The binder in this study, a nanobody, covers a mostly helical patch on a bacterial YCII-related domain-containing protein. The patch mixes hydrophobic side chains with acidic and polar ones, and a neighbouring strand and loop each add an arginine. All structures and binding effects described here are computed, and none has been measured.

Target sequence: MYIVSLNYTAPLEKIDNLLEEHVQFLHAKYEAGIFIASGRKVPRTGGVIMARGCDLETLRAHLAEDPFHREQAATYEITEFSPTMTAAGFEALKD

Starting nanobody: DVQLQASGGGSVQAGGSLRLSCVASQNISGAMLVGWYRQVPGSQRERVALIFDGLPIYAGSVEGRFTISRDNAKNSIYLQMNNLKPEDSAVYYCRAIGKSSYWGQGTQVTVSS

The predicted pose of the binder on its target:
């Protein structure tokens, strides 16, 4: 499983102009089963994406389709971990 | 297929208020982005107000005067427009982006001096 830390490197005005296309990208990757959760950071400095179902090279190719990547409006830090422990009710995350 | 129906447009004097409503035919609680756009004839459609992942985002020309809100239980998106100006006159369109991008039909807002 991957944790993708997305950090904005452009002014929020530029980010806001890309939001429609970015949301379409996110929905496409949810539908493909690659993204399992995501949300914006608090404060609004970027986002976090939880991904699985591919290797790191393939994940980087998916992230390259993000309009924020195309426009150089964000950076992406990827951490891979093996989820071996979960709370009760979250066993679907184990792998 | 999701259908969006916009209503609440009309004629009002400058300084007045209107409340736009947009009702979806299906549950849109999963749409990460909803919003209102407007278009004057001969111009491109412009963003007015969005809700992105719970965060409202406004065009500078309407900030402080317009309020966007969303009621997932009613599958509805709202735009409260206060202190209306003649330059706010346009056809207003709602939008929801989920699996696909869905647009409502427009509702005319006319602000007279």
């Amino acid at each position: 499983m991957y944790i993708v830390s997305l950090n904005y490197t452009a002014p929020l005005e530029k980010i806001d102009n890309l939001l429609e296309e970015h949301v379409q990208f996110l929905h496409a990757k949810y539908e493909a089963g690659i993204f399992i959760a995501s949300g914006r950071k608090v404060p609004r400095t970027g986002g976090v994406i939880m991904a699985r179902g591919c290797d790191l090279e393939t994940l980087r190719a998916h992230l390259a389709e993000d309009p924020f990547h195309r426009e150089q409006a964000a950076t992406y830090e990827i951490t891979e971990f093996s989820p071996t422990m979960t709370a009760a009710g979250f066993e679907a995350l184990k792998d | 297929d999701v259908q969006l129906q916009a209503s609440g447009g009309g004629s009002v004097q400058a300084g007045g208020s209107l409340r736009l409503s947009c009702v979806a035919s299906q549950n849109i609680s999963g749409a990460m982005l909803v919003g209102w756009y407007r278009q004057v004839p001969g111009s491109q459609r412009e963003r007015v107000a969005l809700i992105f992942d719970g965060l409202p985002i406004y065009a500078g020309s309407v900030e402080g005067r317009f309020t966007i809100s969303r009621d997932n239980a009613k599958n509805s998106i709202y735009l409260q427009m206060n202190n209306l100006k003649p330059e706010d006159s346009a056809v207003y369109y709602c939008r929801a982006i989920g699996k696909s991008s869905y647009w409502g039909q427009g509702t005319q807002v006319t602000v007279s001096s």

Numbering runs sequentially along each chain, without an antibody numbering scheme. At the start, M32 and L33 in CDR1, F52 in CDR2 and I97 in CDR3 surround the target's V23. Framework residues Y37 and R47 hydrogen-bond to the target's E20 and N17, respectively, while the binder's L55 lies against the two arginines, R40 and R44. Each round mutates the reference, meaning the best nanobody so far.

Round 1, L33→R/L50→I/I57→L/R95→L, is predicted to be strongly deleterious. The variant cannot be placed reliably on the target, so its contacts are unknown. In the reference, L33 rests against the target's L19, E20 and V23, and a long, charged arginine may fit poorly in that largely hydrophobic spot, though the other mutations could also contribute.

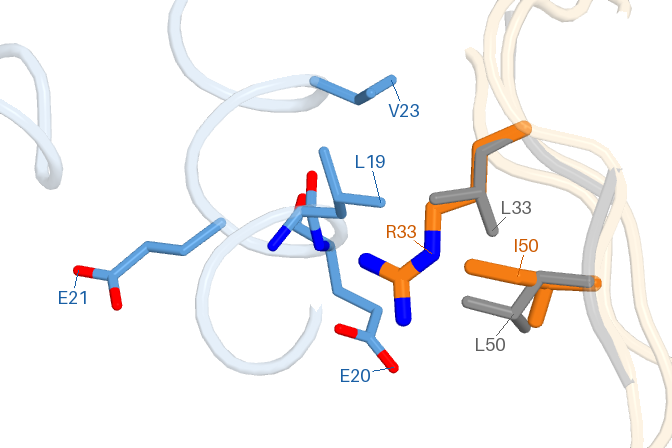
L33→R and L50→I, laid onto the earlier design's pose near target residues L19, E20, E21 and V23, with old side chains gray, new ones orange and target residues blue. Dashes in these pictures mark polar contacts in a single prediction; a bond that most other predictions lack is treated as absent in the text.

In round 2, L33→E/G54→D/S101→T comes out far behind in the prediction. Again no trustworthy pose emerges. G54 and S101 only grazed the target, so suspicion falls on glutamate 33, which would bring a negative charge close to the target's acidic E20.

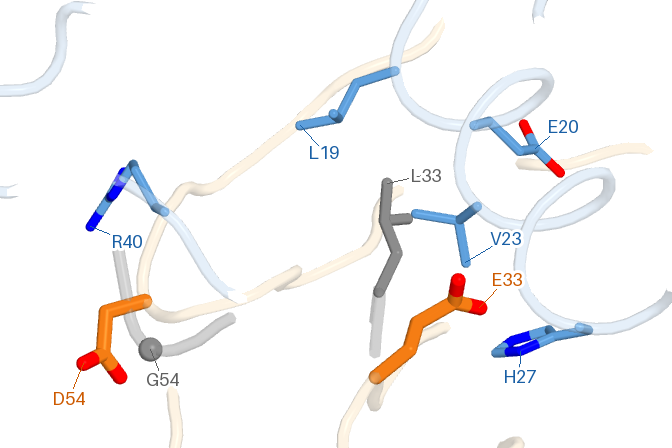
L33→E and G54→D, with target residues L19, E20, V23, H27 and R40.

Round 3 tries G54→D/G98→T/S100→N, which is expected to enhance affinity. D54 in CDR2 forms a salt bridge with the target's R40, which glycine hardly reached, although neighbouring D53 loses its backbone hydrogen bond there. In CDR3, T98 settles against the target's H27 and N100 brushes Q24. The binder's M32 and K99 also gain backbone hydrogen bonds, to H27 and Q24 respectively. Adding side chains where glycines left room plausibly helps, and all three mutations are carried forward.

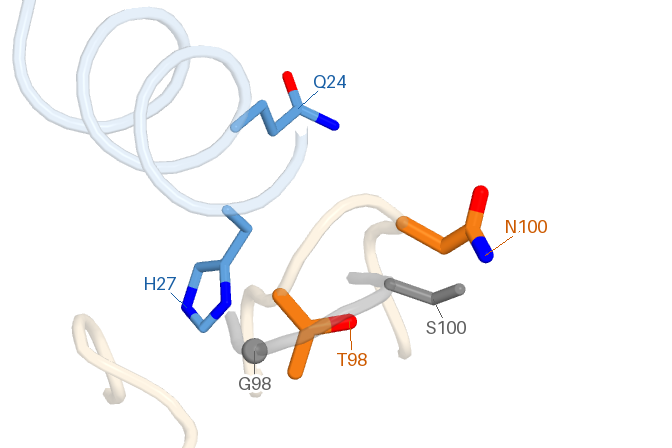
G98→T and S100→N, with target residues Q24 and H27.

G30→N/A31→S/P56→L/I97→V, in round 4, is predicted to be beneficial. S31 gains a backbone hydrogen bond to the target's H27, while M32 loses its own, along with its packing against V23 and L26. The smaller V97 keeps isoleucine's contacts with the target's E20, V23 and Q24, and neither N30 nor L56 touches steadily. These contacts do not clearly explain the gain. The variant becomes the reference.

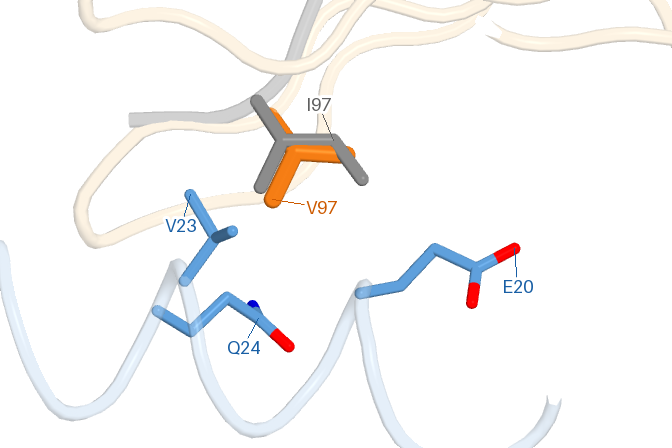
I97→V, with target residues E20, V23 and Q24.

Round 5's D54→W/N100→V is expected to reduce affinity. Tryptophan lies against the target's R40 but cannot replace the salt bridge, and the binder's L55 loses touch with that arginine too. Position 100 stays marginal, so the lost charge pair is the likelier cause.

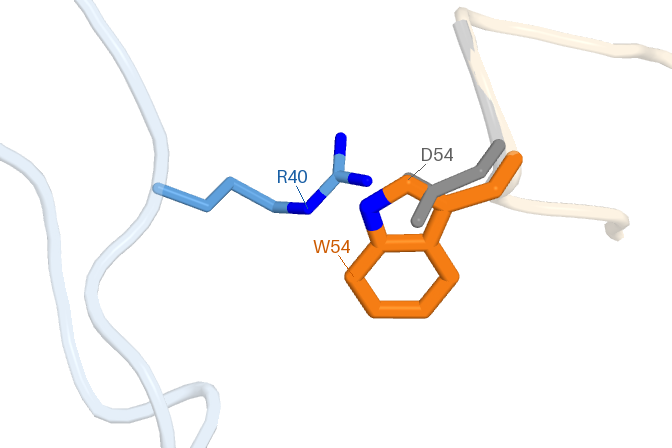
D54→W, with target residue R40.

For round 6, M32→Y/R95→D, the prediction is strongly deleterious. In the reference, R95 of CDR3 now forms a salt bridge with the target's E20, whereas the shorter, like-charged aspartate makes no lasting contact. Y32 does lean on the target's H27, but S31 and T98 lose their hold on it. The charge reversal probably outweighs the scattered new contacts.

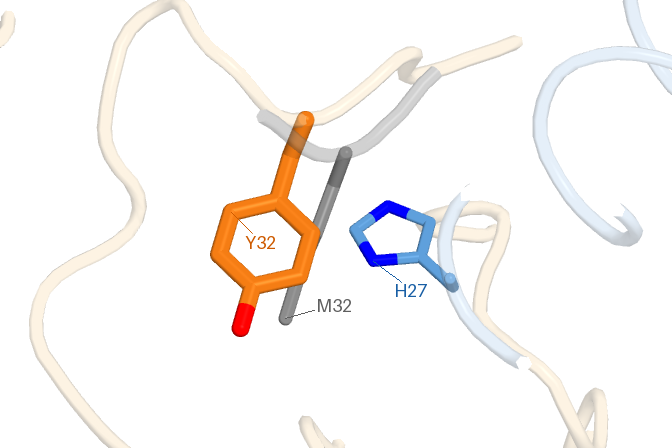
M32→Y, with target residue H27.

With V34→F/F52→W, round 7 comes out ahead in the prediction. W52 keeps phenylalanine's contacts with the target's L19 and V23 and extends to L26, so the larger ring appears to cover more of the hydrophobic patch. The binder's K99 also gains contact with the target's H27. Position 34 stays away from the target, though an indirect effect is possible. Both mutations join the reference.

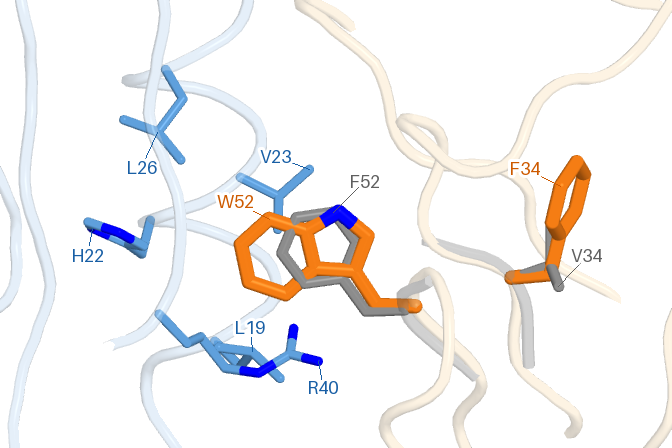
F52→W and V34→F, with target residues L19, H22, V23, L26 and R40.

Round 8 introduces S31→E/L33→I/L50→F/D53→M and is expected to reduce affinity sharply. I33 no longer reaches the target's L19, and the bulkier F50 shifts from E20 to L19. The binder's R47 loses a salt bridge it had acquired with E20, and V97 slips off the target's V23. Contacts at positions 31 and 53 are unchanged, which points to disturbed packing at the centre of the interface.

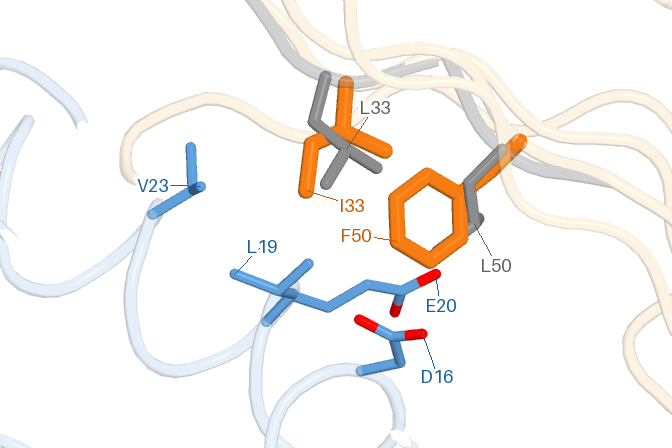
L33→I and L50→F, with target residues D16, L19, E20 and V23.

Round 9, L50→V/N100→W, is predicted to be neutral. Valine loosens the CDR2 contact with the target's E20, tryptophan only skims Q24 as asparagine did, and the binder's R47 gains a hydrogen bond to the backbone of the target's D16. Both positions seem to have some latitude, and the reference stands.

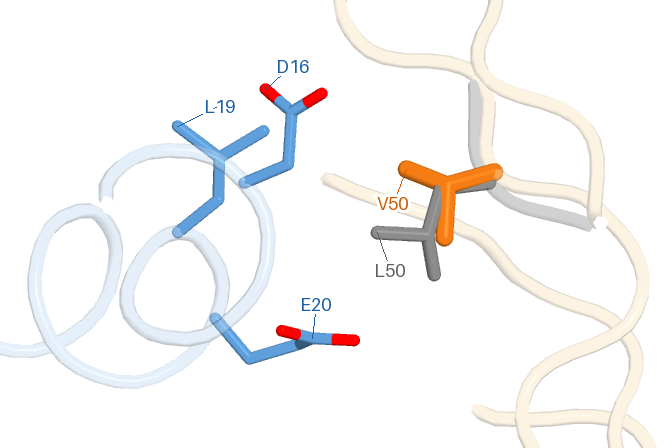
L50→V, with target residues D16, L19 and E20.

In round 10, L50→P/W52→Y/D53→S/N100→D falls far behind in the prediction. Y52 gives up the target's L26, P50 and S53 make little or no contact, and the binder's R95 loses its salt bridge to the target's E20. Proline may also distort the strand leading into CDR2, but the causes cannot be separated.

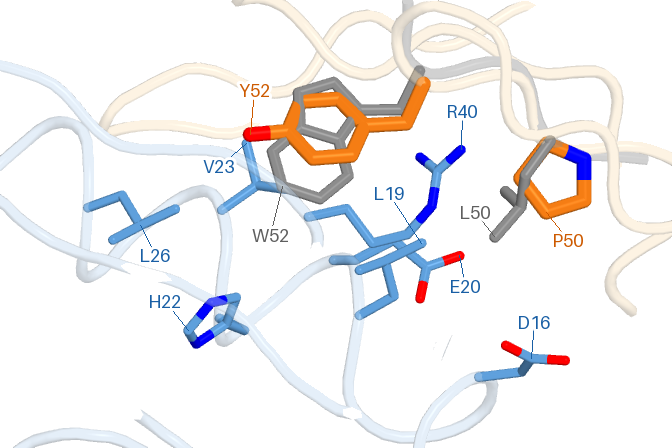
W52→Y and L50→P, with target residues D16, L19, E20, H22, V23, L26 and R40.

L50→M/L55→W, in round 11, is predicted to be deleterious. M50 adds a contact with the target's L19, and W55 meets R40 and R44 just as leucine did. The one loss is between the binder's K99 and the target's H27, so the contacts offer little explanation.

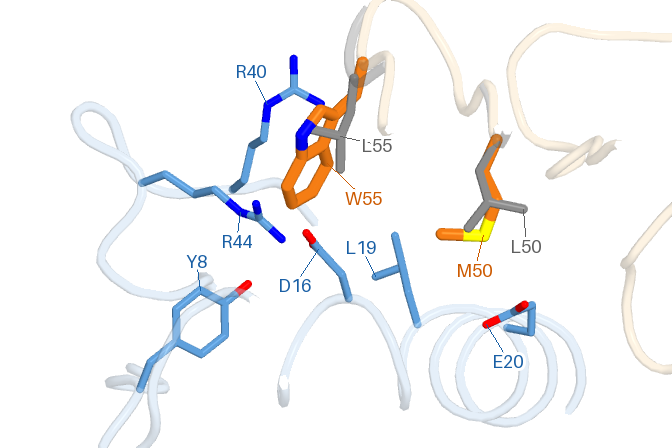
L55→W and L50→M, with target residues Y8, D16, L19, E20, R40 and R44.

Round 12 combines I57→G/V97→I/T98→V/K99→R and comes out behind in the prediction. Glycine removes the side chain that rested on the target's D16. R99 preserves lysine's salt bridge with the target's E31 but loses H27, while I97 and V98 keep their predecessors' partners. Thinner packing at both ends of the helical patch may be responsible.

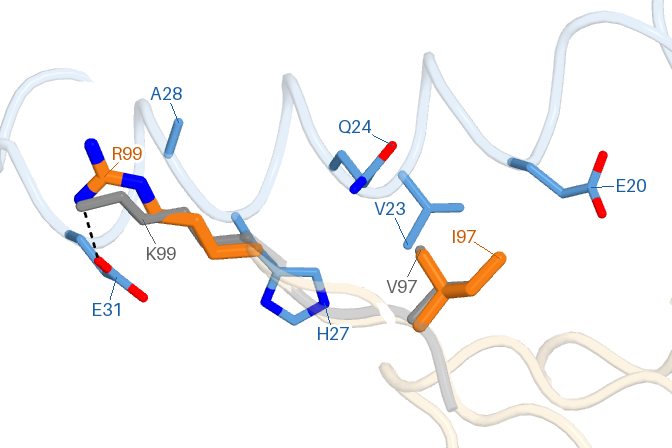
K99→R and V97→I, with target residues E20, V23, Q24, H27, A28 and E31.

Round 13's S31→G/L55→D/I57→N is expected to reduce affinity greatly. D55 forms a salt bridge with the target's R40, but D54 loses its own and the contact with R44 disappears, so the charge pair has merely moved. N57 adds a hydrogen bond to the target's D16 and G31 keeps the one to H27, while the binder's K99 loses its bond to Q24. Polar contacts seem a poor trade for the two hydrophobic CDR2 side chains.

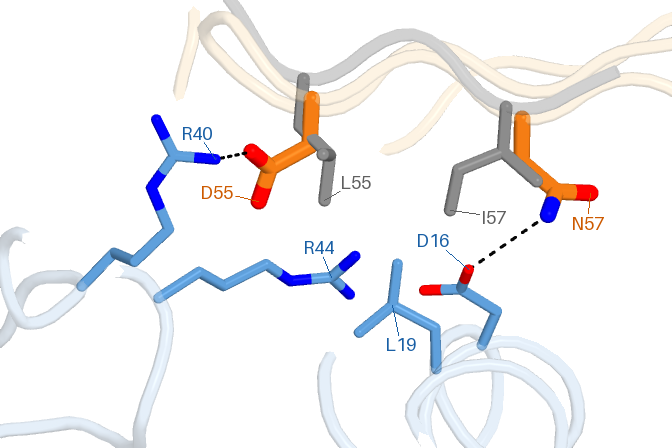
L55→D and I57→N, with target residues D16, L19, R40 and R44.

M32→I/L33→P/D54→G/T98→S makes round 14 strongly deleterious in the prediction. P33 retains only the target's V23, G54 forfeits the R40 salt bridge, and S98 hardly reaches H27. The binder's W52 also withdraws from the target's L26. Several anchors weaken at once, and new hydrogen bonds elsewhere apparently do not compensate.

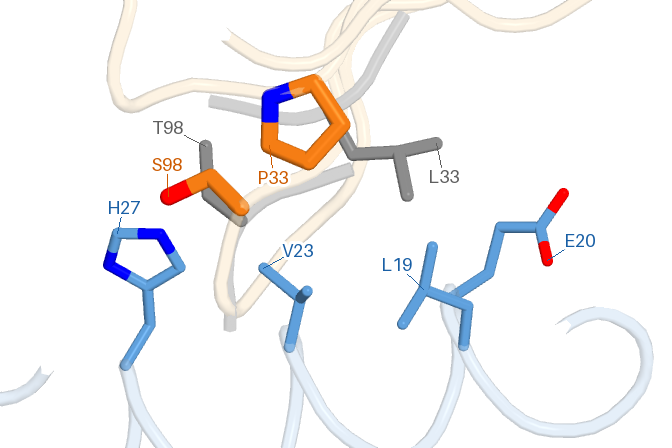
L33→P and T98→S, with target residues L19, E20, V23 and H27.

In round 15, S31→P/L33→I/D53→T is predicted to be deleterious. I33 keeps all three of leucine's partners this time, P31 retains the backbone hydrogen bond, and T53 adds a hydrogen bond to the target's R40. The losses lie elsewhere, as the binder's R47, V97 and K99 give up contacts with N17, V23 and H27, respectively. The altered CDR1 may seat the nanobody a little differently.

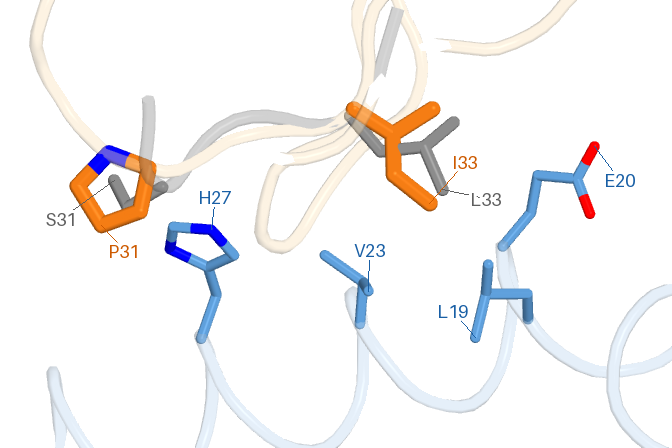
L33→I and S31→P, with target residues L19, E20, V23 and H27.

Round 16, S31→Y/L33→Y/T98→N, comes out far behind in the prediction. Y31 and N98 both lie against the target's H27, but Y33 misses L19. The binder's L50 loses the target's E20, and R47 swaps its hydrogen bond from N17 to the D16 backbone. An aromatic ring may be too bulky for position 33.

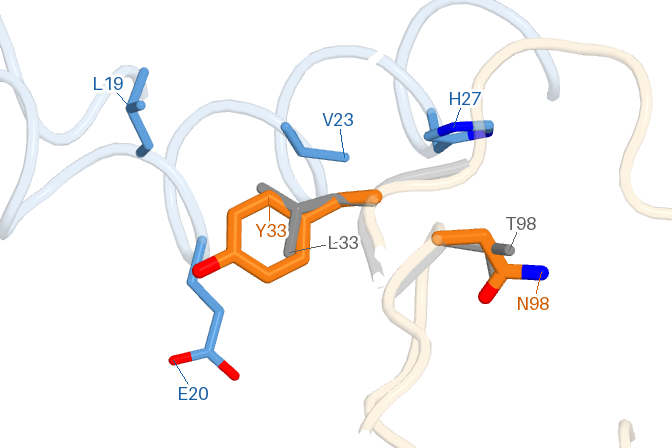
L33→Y and T98→N, with target residues L19, E20, V23 and H27.

The best design overall is the one from round 7, carrying G30→N/A31→S/V34→F/F52→W/G54→D/P56→L/I97→V/G98→T/S100→N. Its interface is modelled with confidence, and it is predicted to bind far better than the starting nanobody.

Final nanobody: DVQLQASGGGSVQAGGSLRLSCVASQNISNSMLFGWYRQVPGSQRERVALIWDDLLIYAGSVEGRFTISRDNAKNSIYLQMNNLKPEDSAVYYCRAVTKNSYWGQGTQVTVSS

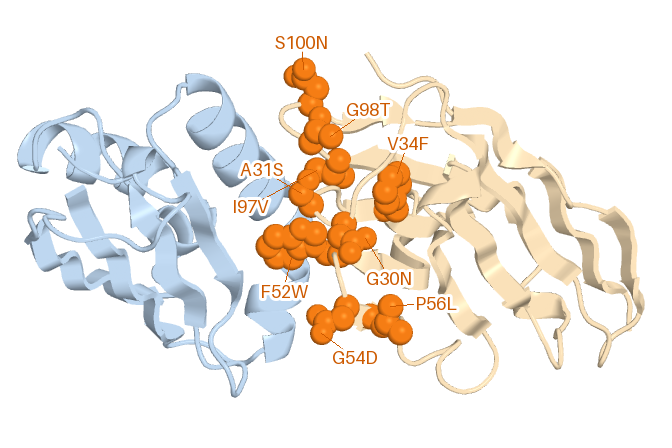
The whole final complex, with the target pale blue, the binder pale orange and the side chains that differ from the start as orange spheres.

Since mutations always came in groups, the lessons for single positions are inferences. The predictions favor a hydrophobic centre, with the binder's L33, W52 and V97 covering the target's V23, and W52 also spanning L19 and L26. Every variant that replaces L33 does worse, even with isoleucine.

Around that centre, the predictions favor complementary charges: the binder's R47 and R95 against the target's E20, D54 against R40, and K99 against E31. Y37 adds a hydrogen bond to E20, and the aliphatic L55 and I57 cover the target's arginines and D16. The target's H27 is met by the side chain of T98 and by a backbone hydrogen bond from position 31, which survives a range of side chains.

The changes the predictions disfavor are charge, proline or a large ring at binder position 33, loss of the charges at 54 and 95, and polar or missing side chains at 55 and 57. Extra contacts at the rim seem to count for little when the central packing or the salt bridges are disturbed.